Researcher: How does a helical minibinder suit a surface where aromatic rings lie among charges of both signs? That is the problem posed by this bacterial PepSY domain-containing protein.

The target is: MPDRTTLCVGDRIRLLAVPACDLAQREREIAAGNVNPNATATVIERIIANDPIVTIERVDKFGAAWFEVEFAEADGIHYHSLTILDDESWERLDP

The starting binder is: SEEVEKLSPEEKKELLAEMRAILEGLIEEAREMVKHSSLEETEEILNEIESILDEYAEIAQMLGDHELMVVYYQLYDEWRSVEKRYEPRKKREQ

The two are predicted to dock like this:
Amino acid sequence: MPDRTTLCVGDRIRLLAVPACDLAQREREIAAGNVNPNATATVIERIIANDPIVTIERVDKFGAAWFEVEFAEADGIHYHSLTILDDESWERLDP
Amino acid sequence: SEEVEKLSPEEKKELLAEMRAILEGLIEEAREMVKHSSLEETEEILNEIESILDEYAEIAQMLGDHELMVVYYQLYDEWRSVEKRYEPRKKREQ
Repeated sequence: MPDRTTLCVGDRIRLLAVPACDLAQREREIAAGNVNPNATATVIERIIANDPIVTIERVDKFGAAWFEVEFAEADGIHYHSLTILDDESWERLDP
Repeated sequence: SEEVEKLSPEEKKELLAEMRAILEGLIEEAREMVKHSSLEETEEILNEIESILDEYAEIAQMLGDHELMVVYYQLYDEWRSVEKRYEPRKKREQ
């Protein structure tokens, strides 16, 4: 089981999958009829399709490691700040 | 706060549900404000959202509830996305 507590700013990781919790939330929101189910799952799918390698930009006070991505959209650049979970959705890359 | 720590787990979850509704409304309002409202008004709402997000995360952490932390992560991303659109506007108007 990958352990996010070993991640530091500057570390690189590969995203392997959408975290199971985001998939489950999206499923619940779809079942409830939401028009915009879990956006995090969609962003992660897009990252994996384009370039699954991301860099840790910060570690917060709870020990969560965060990375940021940006996408060019018709109305400008859209930014997302996402975090790593303690699951098998990612792997650490060797330096 | 110390008063929040004394709440039962059920009371904490009820408080978080209220805070989530407030956050969702404020973030929606902030999305519109970053387009048109004054820098002062936009900054005020972004700071308020951040303050509530911080409290949400602290309470969710007290509960040790993974699903509530995932809600926090989503709301943080939504807030940060708006803040990132505000930052270029702040530079142009200063």

Modeller: It has to cover the rings while giving polar groups suitable partners. All structures and binding effects here are predictions, not experimental findings.

Researcher: Binder Arg20, in helix 2, only grazes target Gln25. Does R20Q make the binder less effective?

Modeller: No, it is predicted to be about equally effective, so the starting design remains the current lead. Gln20 has no lasting contact, and there was probably little to lose.

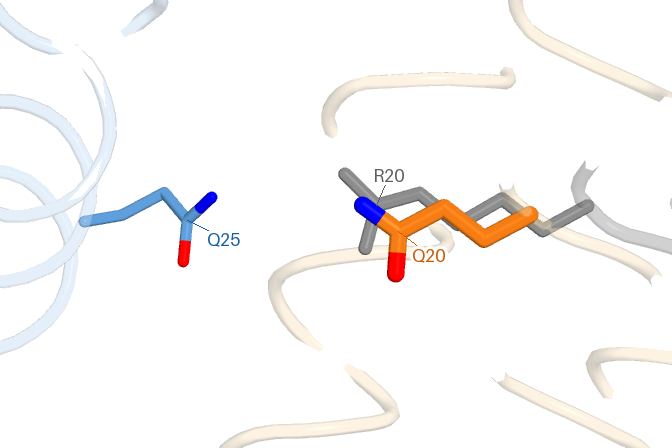
R20Q beside target Gln25, with the old side chain gray, the new one orange and target residues blue. Each close-up shows one of several predicted models, with close polar atoms joined by dashes; only those that persist from model to model count as bonds in the text.

Researcher: Binder Gln61 rests against target Phe62, while binder Lys84 pairs with target Glu68 and lies against Tyr79. What is Q61E+K84P likely to do to binding?

Modeller: Likely diminish it greatly. The variant has no reliable docked position. Proline removes a positive charge and may distort helix 4, but Glu61 could also contribute.

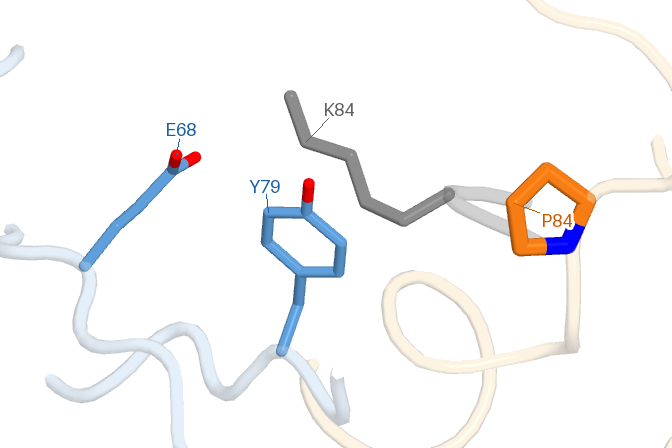
K84P, superimposed on the earlier design's pose, with target Glu68 and Tyr79.

Researcher: Suppose I say Q61H, at that same contact with target Phe62, would impair recognition. True?

Modeller: Not true; predicted recognition improves, making this the current lead. His61 still meets Phe62, and its ring may suit an aromatic neighbour better. Elsewhere, binder Met69, Tyr73 and Gln74 gain contacts with target Phe62, Ala64 and Asn38, respectively.

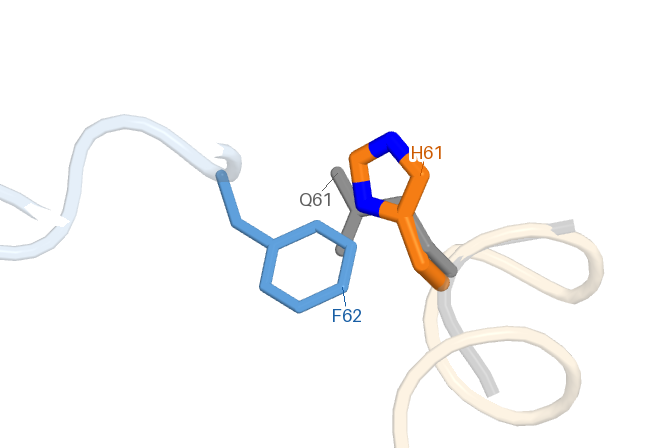
Q61H with target Phe62.

Researcher: Binder Val70 touches target Cys21, and binder Pro88 has no consistent partner. Does V70L+P88V retain, exceed or fall short of the current lead's binding?

Modeller: It exceeds it in the predictions, and both replacements carry forward. Leu70 reaches target Leu85 as well as Cys21. Val88 brushes target Tyr79, and binder Arg85 settles against that ring, although the three contacts just gained fade. Longer hydrophobic reach or removal of a helix proline could each help.

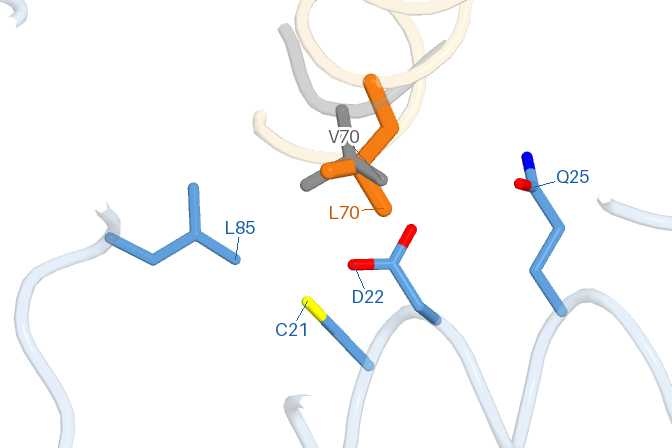
V70L with target Cys21, Asp22, Gln25 and Leu85.

Researcher: Binder Glu43, in helix 3, makes no regular contact. What is the expected outcome of E43K?

Modeller: Binding is likely comparable, and the current lead stands. Lys43 finds no partner either, presumably why the charge reversal is tolerated.

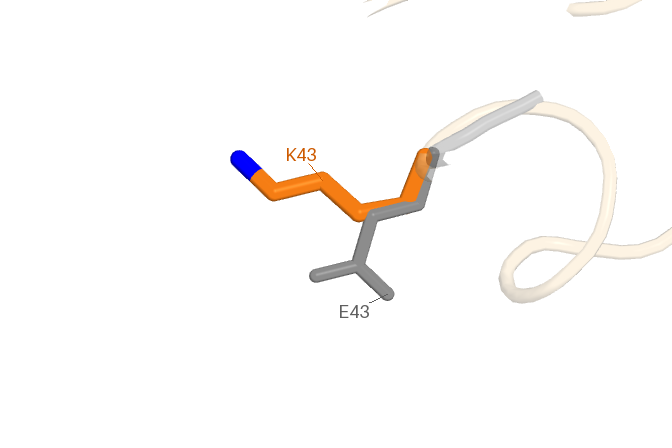
E43K, with no target residue near enough to draw.

Researcher: Binder Glu67 forms a salt bridge with target Arg28, and binder Met69 skims target Phe62. Does E67D+M69Y cost us anything?

Modeller: Yes, predicted binding drops. Asp67 keeps the bridge, while Tyr69 has no stable contact. Tyrosine's bulk may be awkward there, but the contacts don't explain the loss.

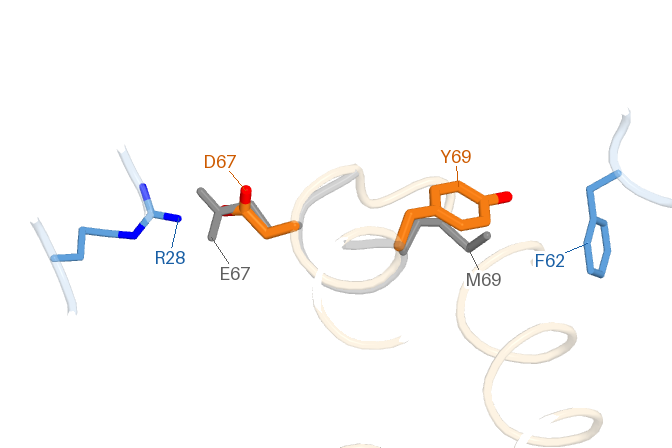
E67D+M69Y with target Arg28 and Phe62.

Researcher: Binder Tyr73 hydrogen-bonds to target Arg4 and covers Trp66, Thr83 and Leu85. Binder Gln74 lightly touches target Gln25, Asn38 and Thr40. Does Y73I+Q74H make the binder less effective?

Modeller: Yes, less effective, as modelled. Ile73 keeps only target Trp66 and Thr83, and His74 just reaches target Ala39 and Thr40. Either the lost tyrosine contacts or a poorly matched histidine could be responsible.

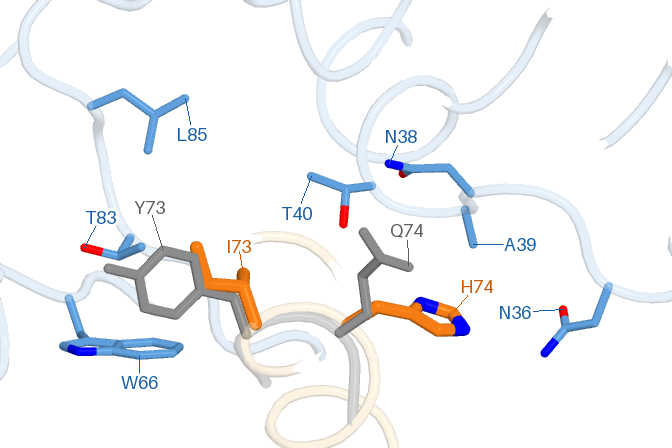
Y73I+Q74H with target residues including Ala39, Thr40, Trp66 and Thr83.

Researcher: Binder Ala57 sits against target Phe62, and binder Lys84 against target Glu68 and Tyr79. What is A57I+K84R likely to do to binding?

Modeller: Likely nothing much, so neither is kept. Both preserve those contacts. Arg84 adds a salt bridge to target Glu70, while binder Tyr73 loses its bond to target Arg4, so gains and losses may cancel.

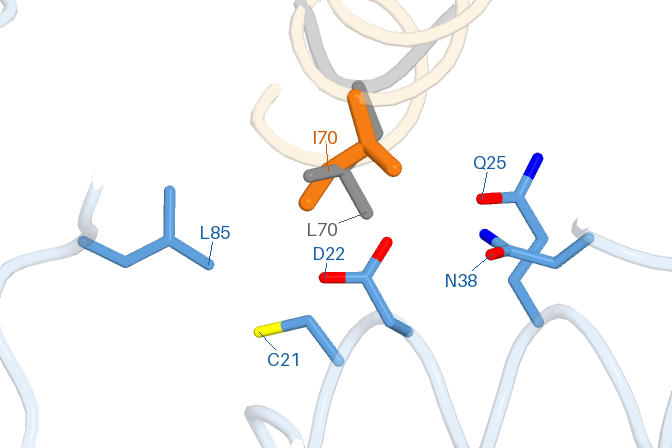

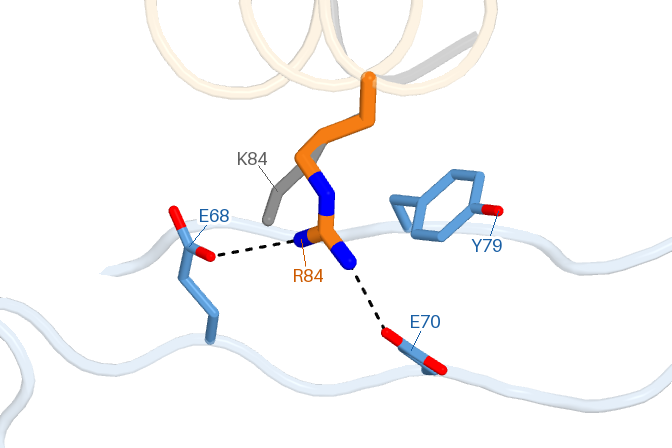

K84R with target Glu68, Glu70 and Tyr79.

Researcher: Binder Leu70 contacts target Cys21 and Leu85, while binder Arg80 pairs with target Glu68 and touches target Ser81. Would L70I+R80E, which precedes that variant on the same lead, impair recognition?

Modeller: Yes, predicted recognition is severely impaired. Ile70 keeps both contacts, but Glu80 puts a negative charge beside target Glu68. Repulsion in place of a salt bridge is the likeliest cause, though the pair doesn't isolate it.

Researcher: Binder Glu58 pairs with target Lys61 and leans on target Phe62, which binder Met69 grazes. Does E58D+M69S retain, exceed or fall short of the current lead's binding?

Modeller: It is predicted to retain it, without taking over. Asp58 keeps the salt bridge, but neither new residue holds Phe62, suggesting those two ring contacts are dispensable.

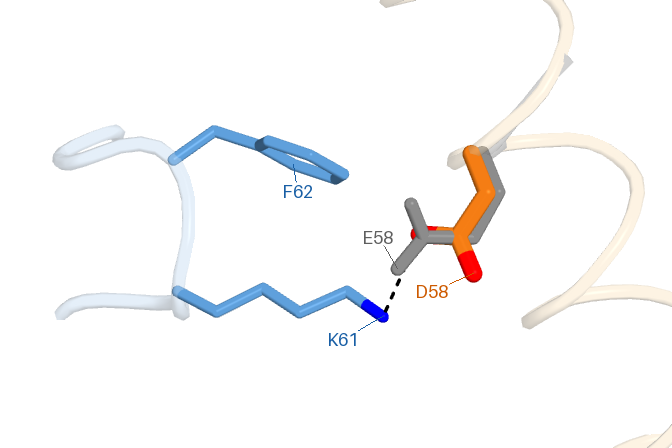
E58D with target Lys61 and Phe62.

Researcher: Binder Met69 only skims target Phe62, as binder Gln74 does target Gln25, Asn38 and Thr40. Does M69N+Q74Y cost us anything?

Modeller: No, it gains predicted binding and becomes the current lead. Asn69 has no steady partner, but Tyr74 lies against target Asn36 and hydrogen-bonds to it, and binder Glu67 now nestles against target Arg28. Tyrosine's ring and hydroxyl plausibly firm up a loose contact, though Asn69 may contribute.

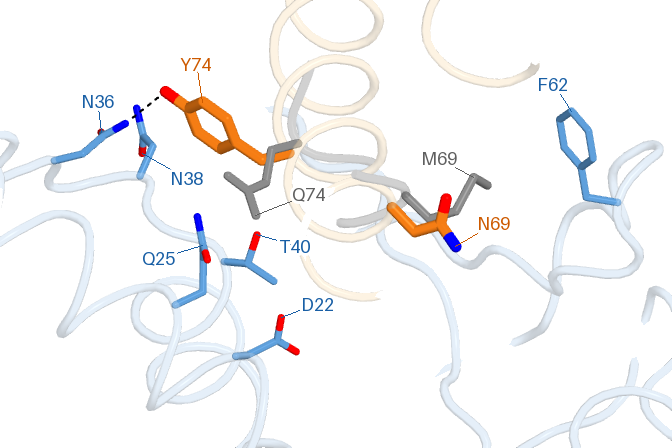
M69N+Q74Y with target residues including Gln25, Asn36, Asn38 and Phe62.

Researcher: Binder Ala57 meets target Phe62, and binder Leu70 now rests on target Cys21. What should we expect from A57E+L70N?

Modeller: Binding is likely much impaired. Glu57 still touches Phe62 but approaches the like-charged target Asp60, while Asn70 hardly reaches target Cys21 and Leu85. Repulsion and lost hydrophobic packing may both matter.

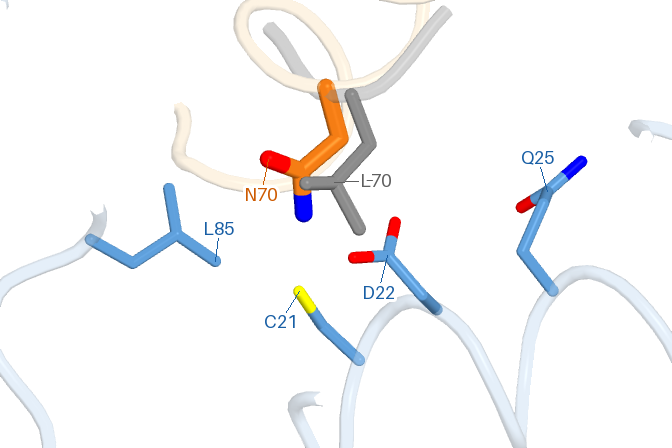
L70N with target Cys21, Asp22, Gln25 and Leu85.

Researcher: Binder Tyr73 now contacts just target Trp66 and Thr83. Does Y73I alone make the binder less effective?

Modeller: No, it is computed to be about as effective, and Tyr73 stays. Isoleucine covers the same two residues, so hydrophobic contact seems sufficient. That casts suspicion on His74 earlier, although Tyr73 then had more contacts to lose.

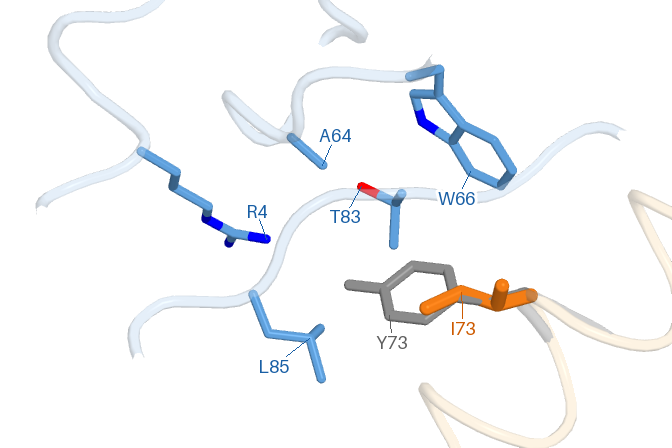
Y73I with target Arg4, Ala64, Trp66, Thr83 and Leu85.

Researcher: Binder Glu67 lies along target Arg28 and pairs with its charge. What is E67D alone likely to do to binding?

Modeller: Likely nothing, leaving the current lead in place. The shorter Asp67 keeps the salt bridge, which points toward Tyr69 as the problem in the earlier pair.

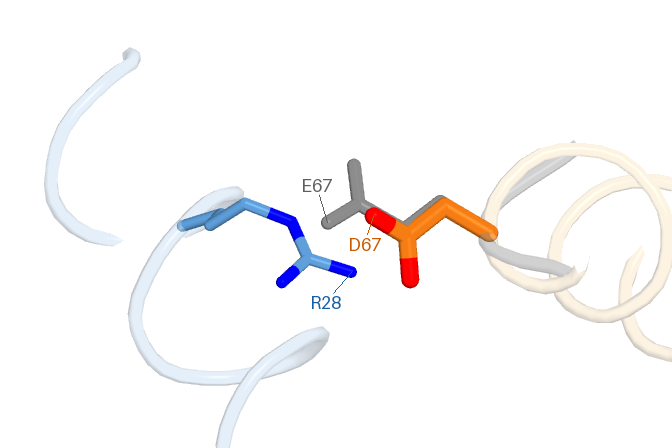
E67D with target Arg28.

Researcher: E67L, removing the charge facing target Arg28, would impair recognition. True?

Modeller: Not true; predicted recognition stays steady, and the current lead is unchanged. Leu67 scarcely touches Arg28, so that salt bridge apparently adds little.

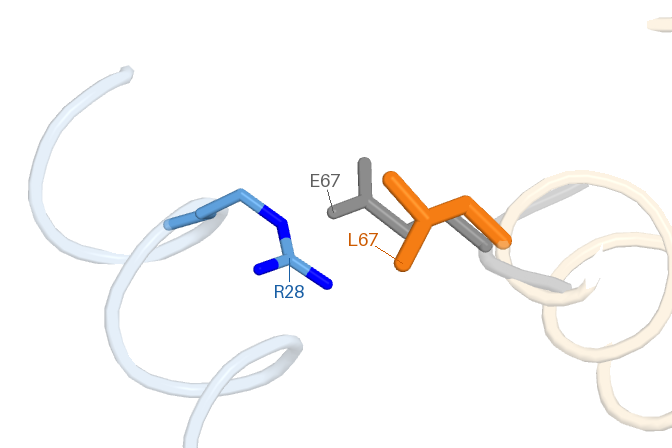
E67L with target Arg28.

Researcher: Back to binder Ala57, against target Phe62. Does A57R retain, exceed or fall short of the current lead's binding?

Modeller: It retains it in the model and isn't adopted. Arg57 keeps Phe62 and pairs with target Asp60, while binder Glu58 slips off the ring. The cost of taking charges out of water may offset the new bridge.

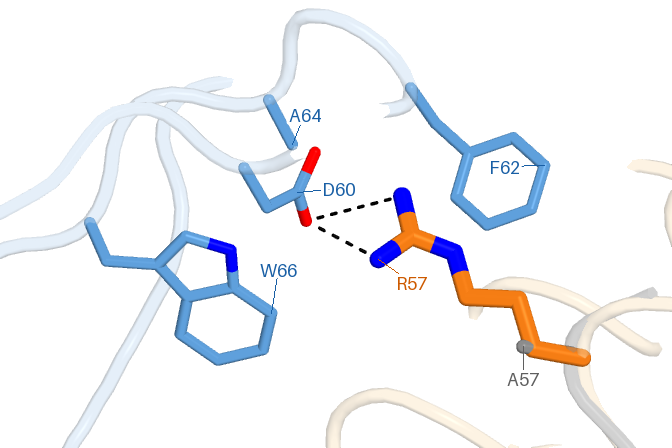
A57R with target Asp60, Phe62, Ala64 and Trp66.

Researcher: Binder Glu28, in helix 2, has no persistent target contact. Does E28A cost us anything?

Modeller: No cost is predicted; binding holds, as does the current lead. Ala28 also makes no contact, which probably explains it.

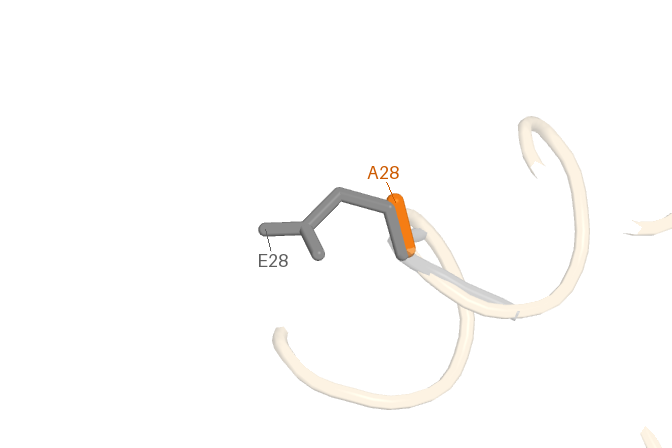
E28A, with no target residue near enough to draw.

Researcher: Binder Ser81 hydrogen-bonds to the backbone of target Tyr79. What is the expected outcome of S81M?

Modeller: Binding is likely far weaker. Met81 touches target His80 but loses the backbone bond, and binder Tyr74 lets go of target Asn36. A long side chain without a hydroxyl probably cannot sit as snugly against this strand.

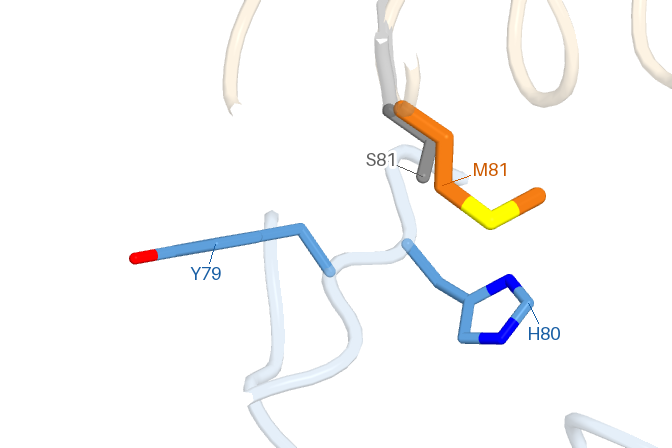
S81M with target Tyr79 and His80.

Researcher: Which design comes out best?

Modeller: The one carrying Q61H+M69N+V70L+Q74Y+P88V, predicted to bind far better than the start, with a confidently modelled interface.

Its sequence is: SEEVEKLSPEEKKELLAEMRAILEGLIEEAREMVKHSSLEETEEILNEIESILDEYAEIAHMLGDHELNLVYYYLYDEWRSVEKRYEVRKKREQ

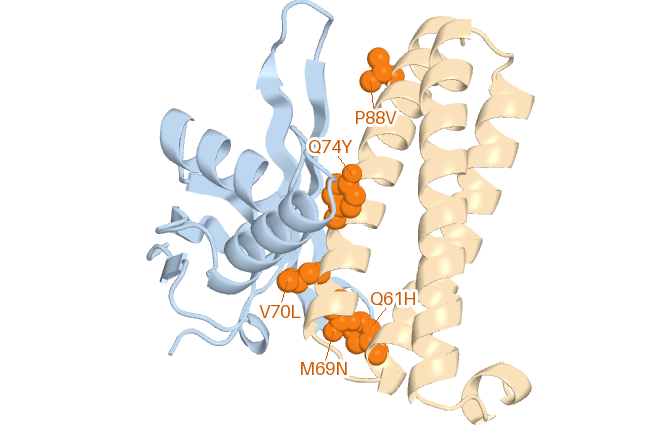
The final complex, with the target pale blue, the binder pale orange and side chains that differ from the start as orange spheres.

Researcher: So what does this target want from a binder?

Modeller: The predictions favor helix 4 lying along the target's strands, with a small hydrogen-bonding residue at binder position 81 and positive charges at 80 and 84 facing target Glu68. Binder Tyr76 and Asp77 hydrogen-bond to target Arg58 and His80, respectively, though no variant tests them.

They also favor binder His61 against target Phe62, a hydrophobic residue such as Leu70 against target Cys21, tyrosine or isoleucine at 73 over target Trp66, and binder Tyr74 at target Asn36. The support for positions 70, 74, 80 and 84 comes only from paired replacements.

Binder positions 20, 28, 43 and 67 appear tolerant, and extra salt bridges bring no clear predicted gain. The predictions argue against methionine at 81 and, less certainly because they come in pairs, against glutamate at 57 or 80, tyrosine at 69, asparagine at 70, histidine at 74 and proline at 84.